Q: The target is the methylated-DNA-[protein]-cysteine S-methyltransferase DNA binding domain-containing protein from Acidobacteriota, possibly just one domain of it: MQMRERIVAAIRKVPRGYVSTYGAIARAAGYPGAARQVVRTLHITAGLPWQRIVGAGGEIKLRGESAFEQRFRLESEGVTFRGRRVNMRVHEFKFATARKQPRSKNSAKTKRKLKRKANLESPAEGNPQQSQKPEARS

The starting design is a 73-residue minibinder: MSERERRKLFRQARSMKRALDRMEEYLEEHFPDPNSPEAREIRRRLRMLRRGWERYARRVFRKNGLDFDEALQ

Predicted complex (target, then binder):
């Protein structure tokens, strides 16, 4: 409950013309490493700006028609792409809550922190963000 | 072609059409002045996207002996 509400709040902070990543949303919500829960929240919660949430490096993780729709919506908001990736240098949203996130990270473990993501197969064709637009399902 | 493959192509065509319709709804919601140059450019891009997809999908359906218009009924 509280976790989903914090994730929703973080997603809604991403303004038009900007994007964030699943991992960045999880961290901004106070749950580093919970990128899967961001995906789930986008899947079950209507009315979110789901198009603004992309994979690391600006990758569109959705497949098929949902990938086209995400790119179309982002381009309509003024987001530019370099190839198949969002131009993150220009469009990545910076959260204001960058206080002492983890006190612990003196080693390169931040790269390994995402191994939980490695176990997580995003639903490639079963696009969870498709569900975030319930009217599209009717 | 198997019946399973036929059904998959029909579902994909219908799903893409619904996605294109959602993109139109999105434009109506977020660009309410249809006469603005911005809105006209974005609508032109959606028209091009829809036409390009339809041309490609019709070619795929024809190559597989399928009726594209039937899929969109």
């Amino acid at each position: 409950m509280q976790m989903r509400e914090r994730i929703v709040a973080a997603i809604r902070k991403v303004p038009r013309g900007y994007v964030s990543t699943y991992g960045a949303i999880a961290r901004a919500a106070g749950y580093p490493g919970a990128a899967r829960q961001v995906v789930r929240t986008l899947h079950i919660t209507a009315g979110l700006p789901w198009q603004r949430i992309v994979g690391a490096g600006g990758e569109i993780k959705l497949r098929g028609e949902s990938a086209f729709e995400q790119r179309f919506r982002l381009e309509s908001e003024g987001v530019t792409f370099r190839g198949r990736r969002v131009n993150m240098r220009v469009h990545e949203f910076k959260f204001a809550t960058a206080r002492k996130q983890p006190r612990s990270k003196n080693s390169a473990k931040t790269k390994r922190k995402l191994k939980r993501k490695a176990n997580l197969e995003s639903p490639a064709e079963g696009n969870p963000q498709q569900s975030q637009k319930p009217e599209a399902r009717s | 072609m198997s019946e399973r493959e036929r059904r998959k192509l029909f579902r994909q065509a219908r799903s893409m059409k619904r996605a294109l319709d959602r993109m139109e709804e999105y434009l109506e919601e977020h660009f309410p002045d249809p006469n603005s140059p911005e809105a006209r450019e974005i609508r032109r891009r959606l028209r091009m996207l829809r036409r390009g997809w339809e041309r490609y999908a019709r070619r795929v359906f024809r190559k597989n002996g399928l009726d594209f218009d039937e899929a969109l009924q």

Where do they meet?

A: Mainly along a target helix, where the aromatic F68 and F72 lie among the polar E65, E69, R73, E75, S76 and E77. The target's R16 joins in from a loop. The binder covers this site with helix 1, helix 2 and the loop between them. All structures and binding effects here are computed rather than measured. Every edit is to the binder and is judged against the working design, meaning the best so far.

Q: What does E25Y+L27F do to complex formation?

A: Both sit in helix 1, where E25 has no lasting contact and L27 rests on target F72. Complex formation is predicted to be strongly disfavoured, so the start remains the working design. No reliable binding arrangement emerges. The larger ring at 27 may crowd F72, though the two edits can't be separated.

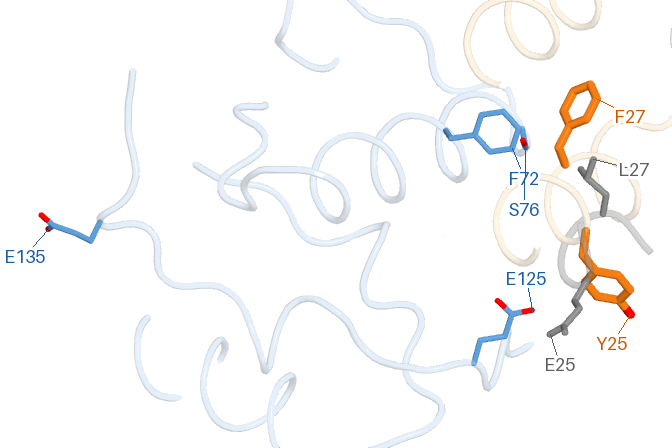
L27F+E25Y near target F72, S76, E125 and E135, with old side chains gray, new ones orange and target residues blue. Throughout, dashed lines are the polar contacts of just the one model drawn; the description keeps to bonds found in a majority of the models.

Q: How does predicted affinity change with Y26F+R45A?

A: Y26, in helix 1, lies against target R73 and hydrogen-bonds to E77. R45, in helix 2, forms a salt bridge with target E75. Predicted affinity falls sharply, and neither edit is kept. The binder's placement becomes uncertain, perhaps because it loses polar links to both glutamates at once.

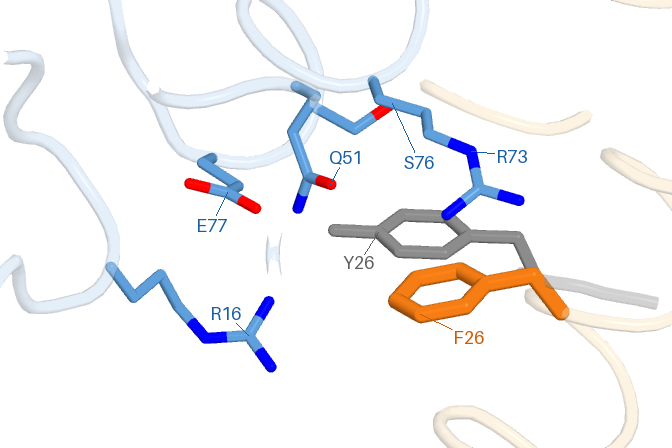
Y26F overlaid on the working design's pose, near target R73, S76 and E77.

Q: Is I42H something I'd regret ordering, binding-wise?

A: I42, in helix 2, touches target F72 and S76. No, predicted binding improves greatly, and this becomes the working design. H42 sits against S76, and the binder shifts so that its Y26 also packs against target E77 and its R45 against F72. A polar ring may suit the serine's surroundings better than isoleucine does, while letting neighbouring side chains settle closer.

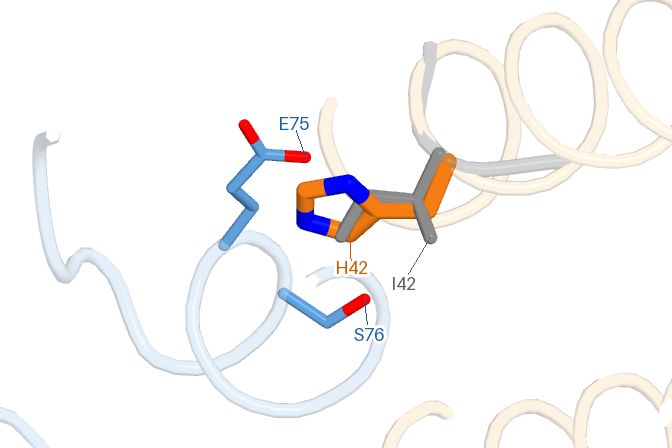
I42H beside target E75 and S76, with the old binder overlaid on the new pose.

Q: Does M23A+W53N weaken or strengthen binding?

A: M23 reaches from helix 1 to target F68, E69 and F72, while W53 in helix 2 has no regular partner. The pair weakens predicted binding and is set aside. A23 reaches only F72. As the binder moves, its L20 meets target F68 and its F31 meets target R16, while H30 loses its hydrogen bond to that arginine. Alanine probably leaves methionine's space underfilled, though W53N could contribute.

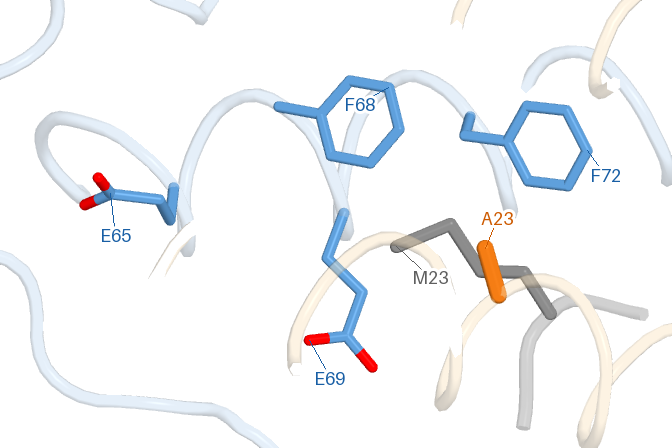
M23A with target E65, F68, E69 and F72.

Q: What is the outlook for complex formation with M1Q+L27G?

A: M1, at the binder's tip, makes no steady contact, and L27 leans on target F72. Complex formation is predicted to be heavily disfavoured, so both are dropped. There is no dependable pose to inspect, but glycine removes the packing side chain and tends to destabilise helices, making it the likelier cause.

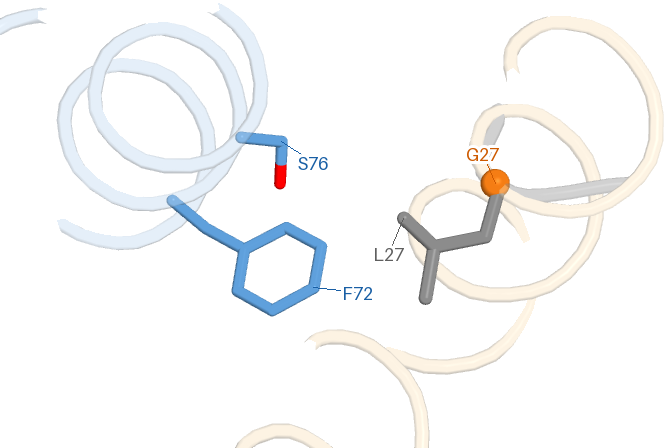
L27G overlaid on the working design's pose, beside target F72 and S76.

Q: Describe the change in predicted affinity from A19K+L46M.

A: A19 in helix 1 sits against target E65, and L46 in helix 2 against F72. Predicted affinity falls steeply, and the working design stands. The complex has no well-defined arrangement. Lysine looks attractive beside a glutamate, but it may not fit where alanine does, and methionine may also disturb the packing on F72.

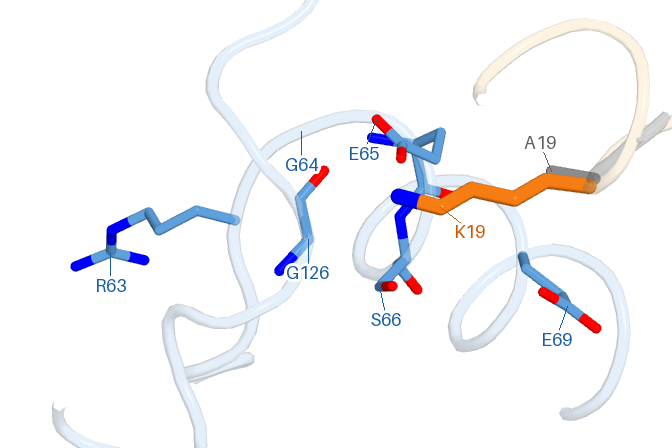
A19K overlaid on the working design's pose, near target E65, S66 and E69.

Q: Would I regret ordering M23W+Y56T?

A: M23 covers target F68, E69 and F72, and Y56 in helix 2 touches P134 in the target's tail. Probably, since predicted binding gets much worse, and neither edit stays. The binder can't be placed with confidence. Tryptophan may be too bulky for this central position, although the change at 56 could matter too.

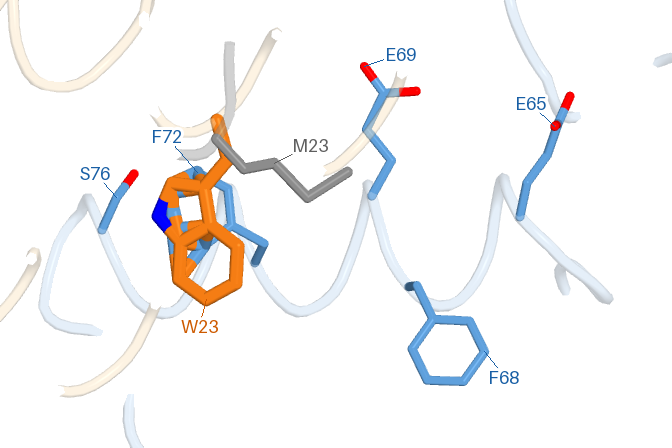
M23W among target E65, F68, E69, F72 and S76.

Q: Is binding stronger or weaker with A13S+M23Y?

A: A13 in helix 1 has no stable contact, and M23 spans target F68, E69 and F72. Binding is predicted to be far weaker, so the pair is discarded. Again no trustworthy pose appears. With alanine, tryptophan and tyrosine all faring poorly at 23, flexible methionine seems the better fit, though each came with a second edit.

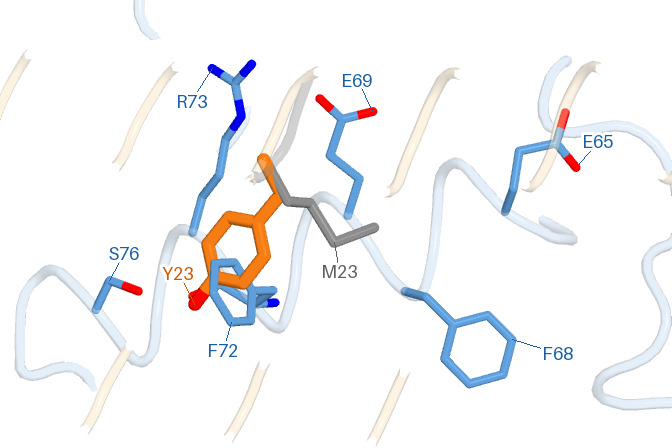
M23Y overlaid on the working design's pose, near target F68, E69 and F72.

Q: Predict the effect of R45I+W53Y on complex formation.

A: R45 lies on target F72 and pairs with E75, while W53 has no consistent contact. Complex formation is predicted to be strongly disfavoured, and R45 and W53 stay. In the shifted pose, I45 still touches F72 and Y53 gains nothing. The missing salt bridge is the likeliest cost.

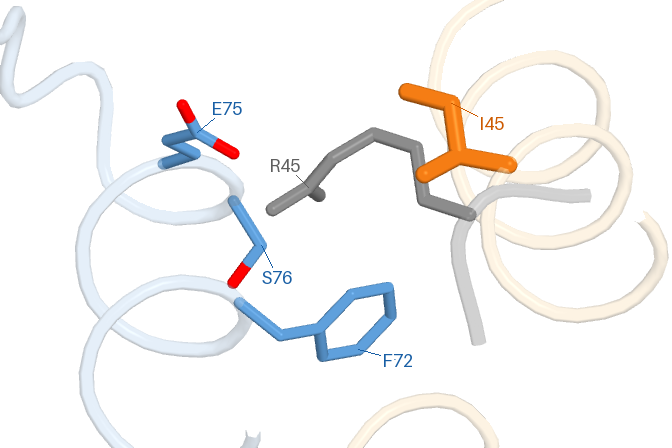
R45I with target F72, E75 and S76.

Q: Where does predicted affinity go with R22G+F31Y?

A: R22 in helix 1 packs and forms a salt bridge with target E69, and F31 in the loop touches target S76. Predicted affinity drops a long way, so neither is adopted. G22 only grazes E69 and R73. Y31 lies against target R16 and hydrogen-bonds to it and to the S76 backbone, while binder H30 loses its bond to R16. The new bonds apparently can't offset a lost salt bridge and a glycine within the helix.

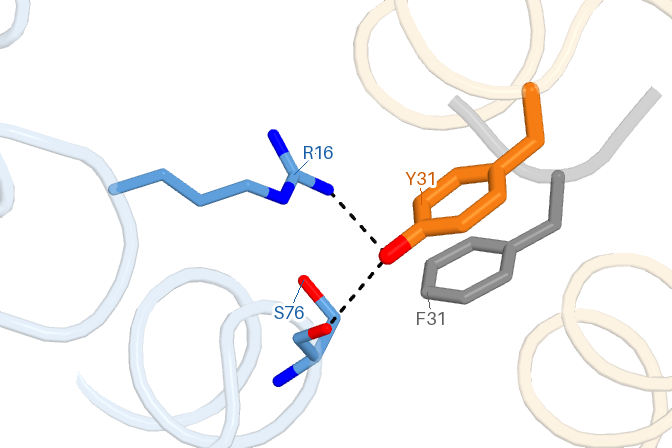
F31Y beside target R16 and S76.

Q: Binding-wise, would Y26Q+H30Y be an order to regret?

A: Y26 rests on target R73 and E77, hydrogen-bonding to the latter. H30, late in helix 1, touches and hydrogen-bonds to target R16. Probably, as binding is expected to get much worse, and the working design is unchanged. No convincing pose results. Losing the broad ring at 26 is a plausible cause, but H30Y may share the blame.

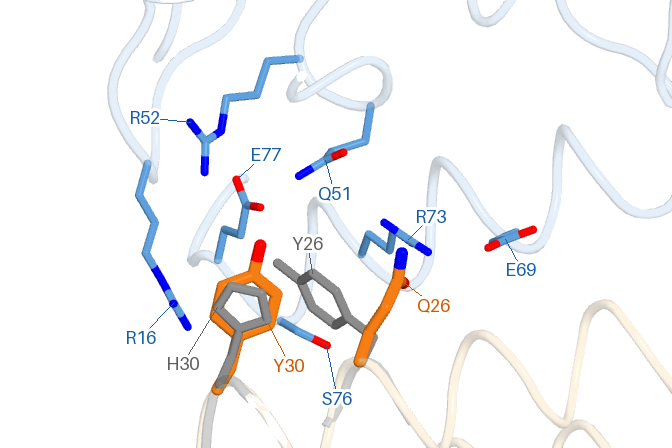
Y26Q+H30Y overlaid on the working design's pose, near target R16, R73 and E77.

Q: Does Q12M+R45K strengthen binding or weaken it?

A: Q12 in helix 1 touches and hydrogen-bonds to target E135, and R45 engages F72 and E75. It greatly weakens predicted binding and isn't carried forward. The bound arrangement is unresolved. Lysine keeps the charge, so arginine's reach and flat, hydrogen-bonding head may matter, unless the loss of Q12 is responsible.

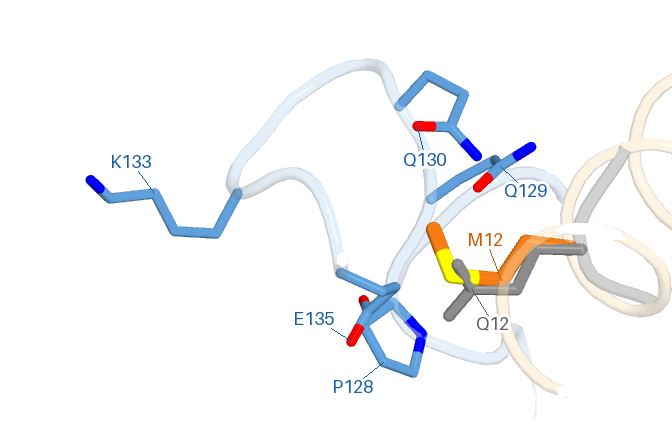
Q12M overlaid on the working design's pose, near target Q130, K133 and E135.

Q: How does complex formation respond to M1I+R22I?

A: M1 has no fixed partner, while R22 pairs with target E69. Complex formation is predicted to be much less favourable, and both edits are left behind. I1 stays unengaged, I22 merely brushes E69 and R73, and binder Y26 stops packing against target E77. Losing the charge pair probably loosens this stretch of helix 1 from the target.

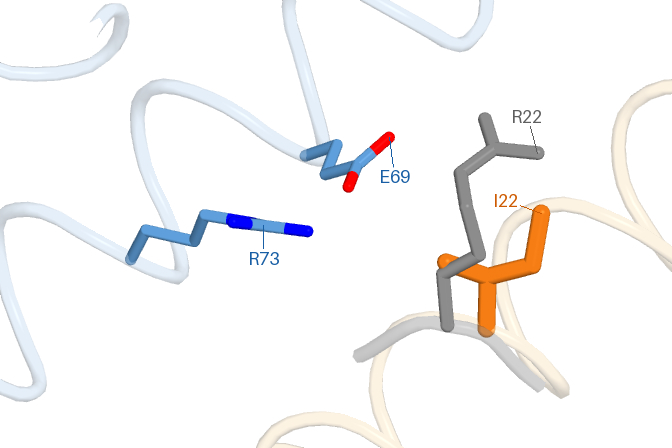
R22I with target E69 and R73.

Q: What happens to predicted affinity with Q12H+Y26Q?

A: Q12 bonds to target E135, and Y26 contacts R73 and E77. Predicted affinity falls sharply, so the working design holds. The pose is too uncertain to read. Both designs with glutamine at 26 do badly, which suggests that position needs more packing surface, though neither isolates it.

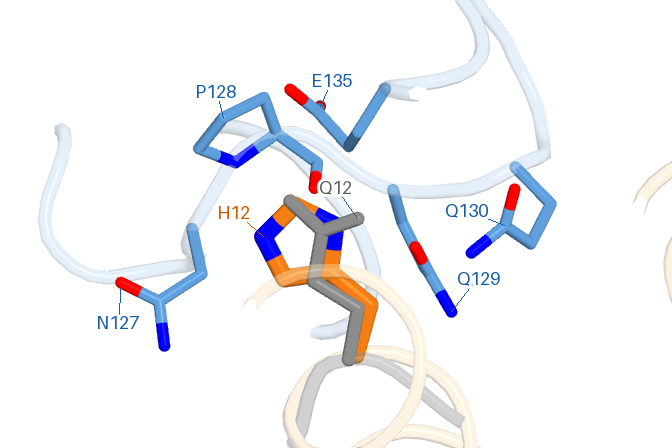
Q12H overlaid on the working design's pose, near target P128, Q129, Q130 and E135.

Q: Is M1R+R22L one I'd regret ordering?

A: M1 holds nothing on the target, and R22 has its salt bridge to E69. Probably, because modelled binding is far worse, and the pair is passed over. R1 finds no partner, L22 still packs against E69, and binder H30 loses its bond to target R16. Packing alone seems insufficient at 22, where glycine, isoleucine and leucine all lack the positive charge.

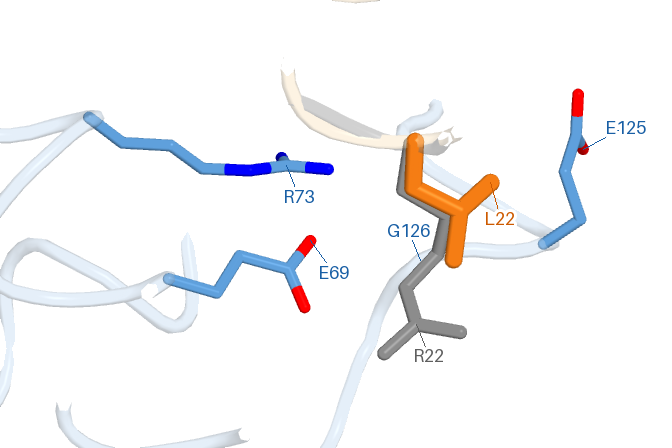
R22L near target E69 and R73, with the old binder overlaid on the new pose.

Q: Does S15A+Y26W weaken or strengthen binding?

A: S15 in helix 1 hydrogen-bonds to target E65, and Y26 lies on R73 and E77, bonding to E77. The pair strengthens predicted binding and joins I42H in the working design. A15 packs against E65, and W26 spreads across R73, S76 and E77. Binder R45 gains a hydrogen bond to target S76, while H30 loses its bond to target R16. A wider ring and helix-friendly alanine may outweigh the lost hydrogen bonds, but neither edit can take sole credit.

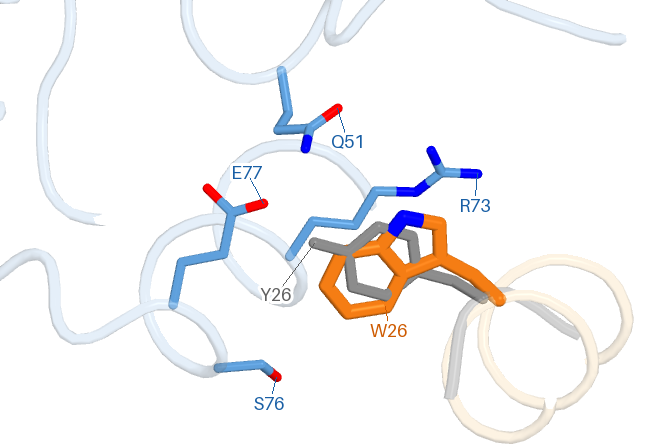
Y26W near target Q51, R73, S76 and E77, with the old binder overlaid on the new pose.

Q: What would L20W+F31L mean for complex formation?

A: L20 in helix 1 has no persistent contact, and F31 rests on target S76. Complex formation is predicted to be strongly disfavoured, so neither is retained. W20 reaches target F68, but L31 loses its hold. In the altered pose, binder A15 leaves target E65, and R45 loses its contacts with F72 and S76. Either added bulk at 20 or the smaller side chain at 31 could be unseating the binder.

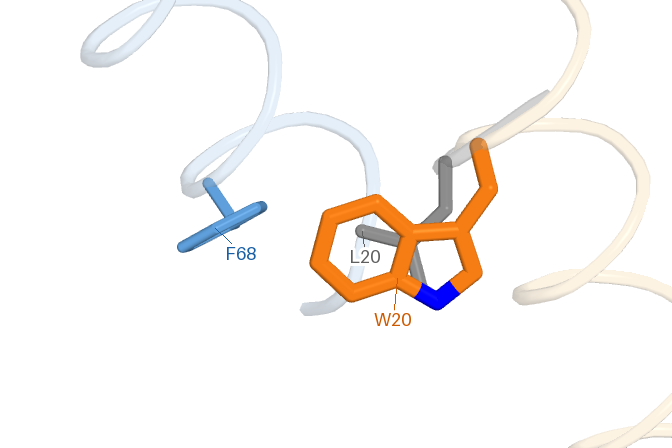
L20W beside target F68.

Q: How does W26D+W53M affect predicted affinity?

A: W26 covers target R73, S76 and E77, while W53 has no steady partner. Predicted affinity falls steeply, and both tryptophans remain. No credible pose is found. Aspartate removes the broad ring and would put a negative charge near E77, which probably accounts for much of the loss.

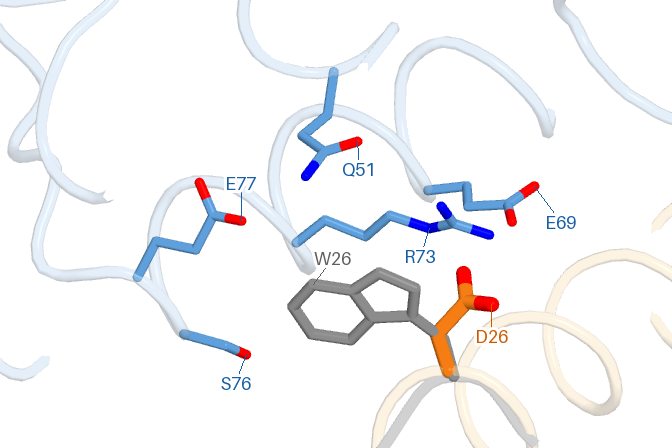
W26D overlaid on the working design's pose, near target R73, S76 and E77.

Q: Would I regret ordering L20F+E25R?

A: Neither L20 nor E25, both in helix 1, touches the target consistently. No, predicted binding improves, and both edits enter the working design. The binder adjusts and F20 packs against target F68, while R25 makes no lasting contact. The aromatic pairing is a plausible reason, but swapping a negative charge for a positive one may also help near this acidic site.

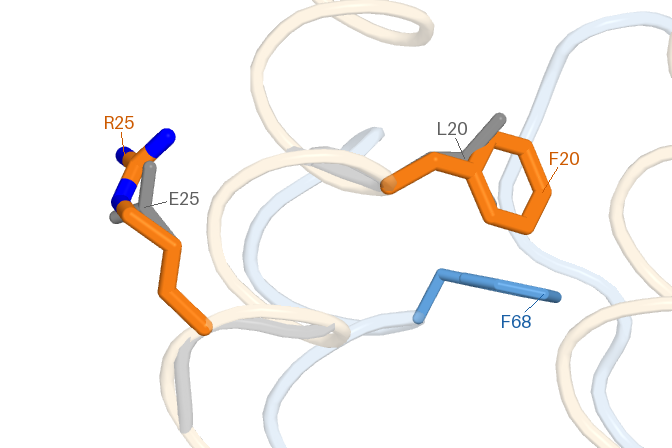
L20F+E25R with target F68, the old binder overlaid on the new pose.

Q: Which design comes out best overall?

A: The one carrying S15A+L20F+E25R+Y26W+I42H: MSERERRKLFRQARAMKRAFDRMERWLEEHFPDPNSPEAREHRRRLRMLRRGWERYARRVFRKNGLDFDEALQ

It is predicted to bind far better than the start, and its interface is modelled with confidence.

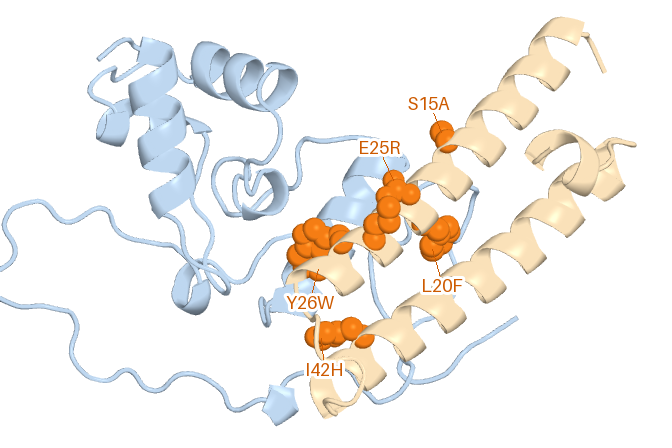
The final complex, with the target pale blue, the binder pale orange and side chains that differ from the start as orange spheres.

Q: So what does this target want from a binder?

A: The predictions favour a fitted hydrophobic cover over target F68 and F72, supplied by binder M16, F20, M23, L27, L46 and L49. Charge pairs border it: binder R22 with target E69, binder R45 with target E75, and binder E38 with target R16. They also favour small side chains at binder positions 15 and 19 against target E65, a broad aromatic at 26 across R73, S76 and E77, and histidine at 42 beside S76. That histidine, which also hydrogen-bonds to the S76 backbone in the final design, is the only edit assessed alone.

The paired edits make the warnings less certain. In the binder, the predictions argue against replacing the arginines at 22 and 45, shrinking M23 or L27 or making them aromatic, putting a long side chain at 19, placing glutamine or aspartate at 26, and changing F31.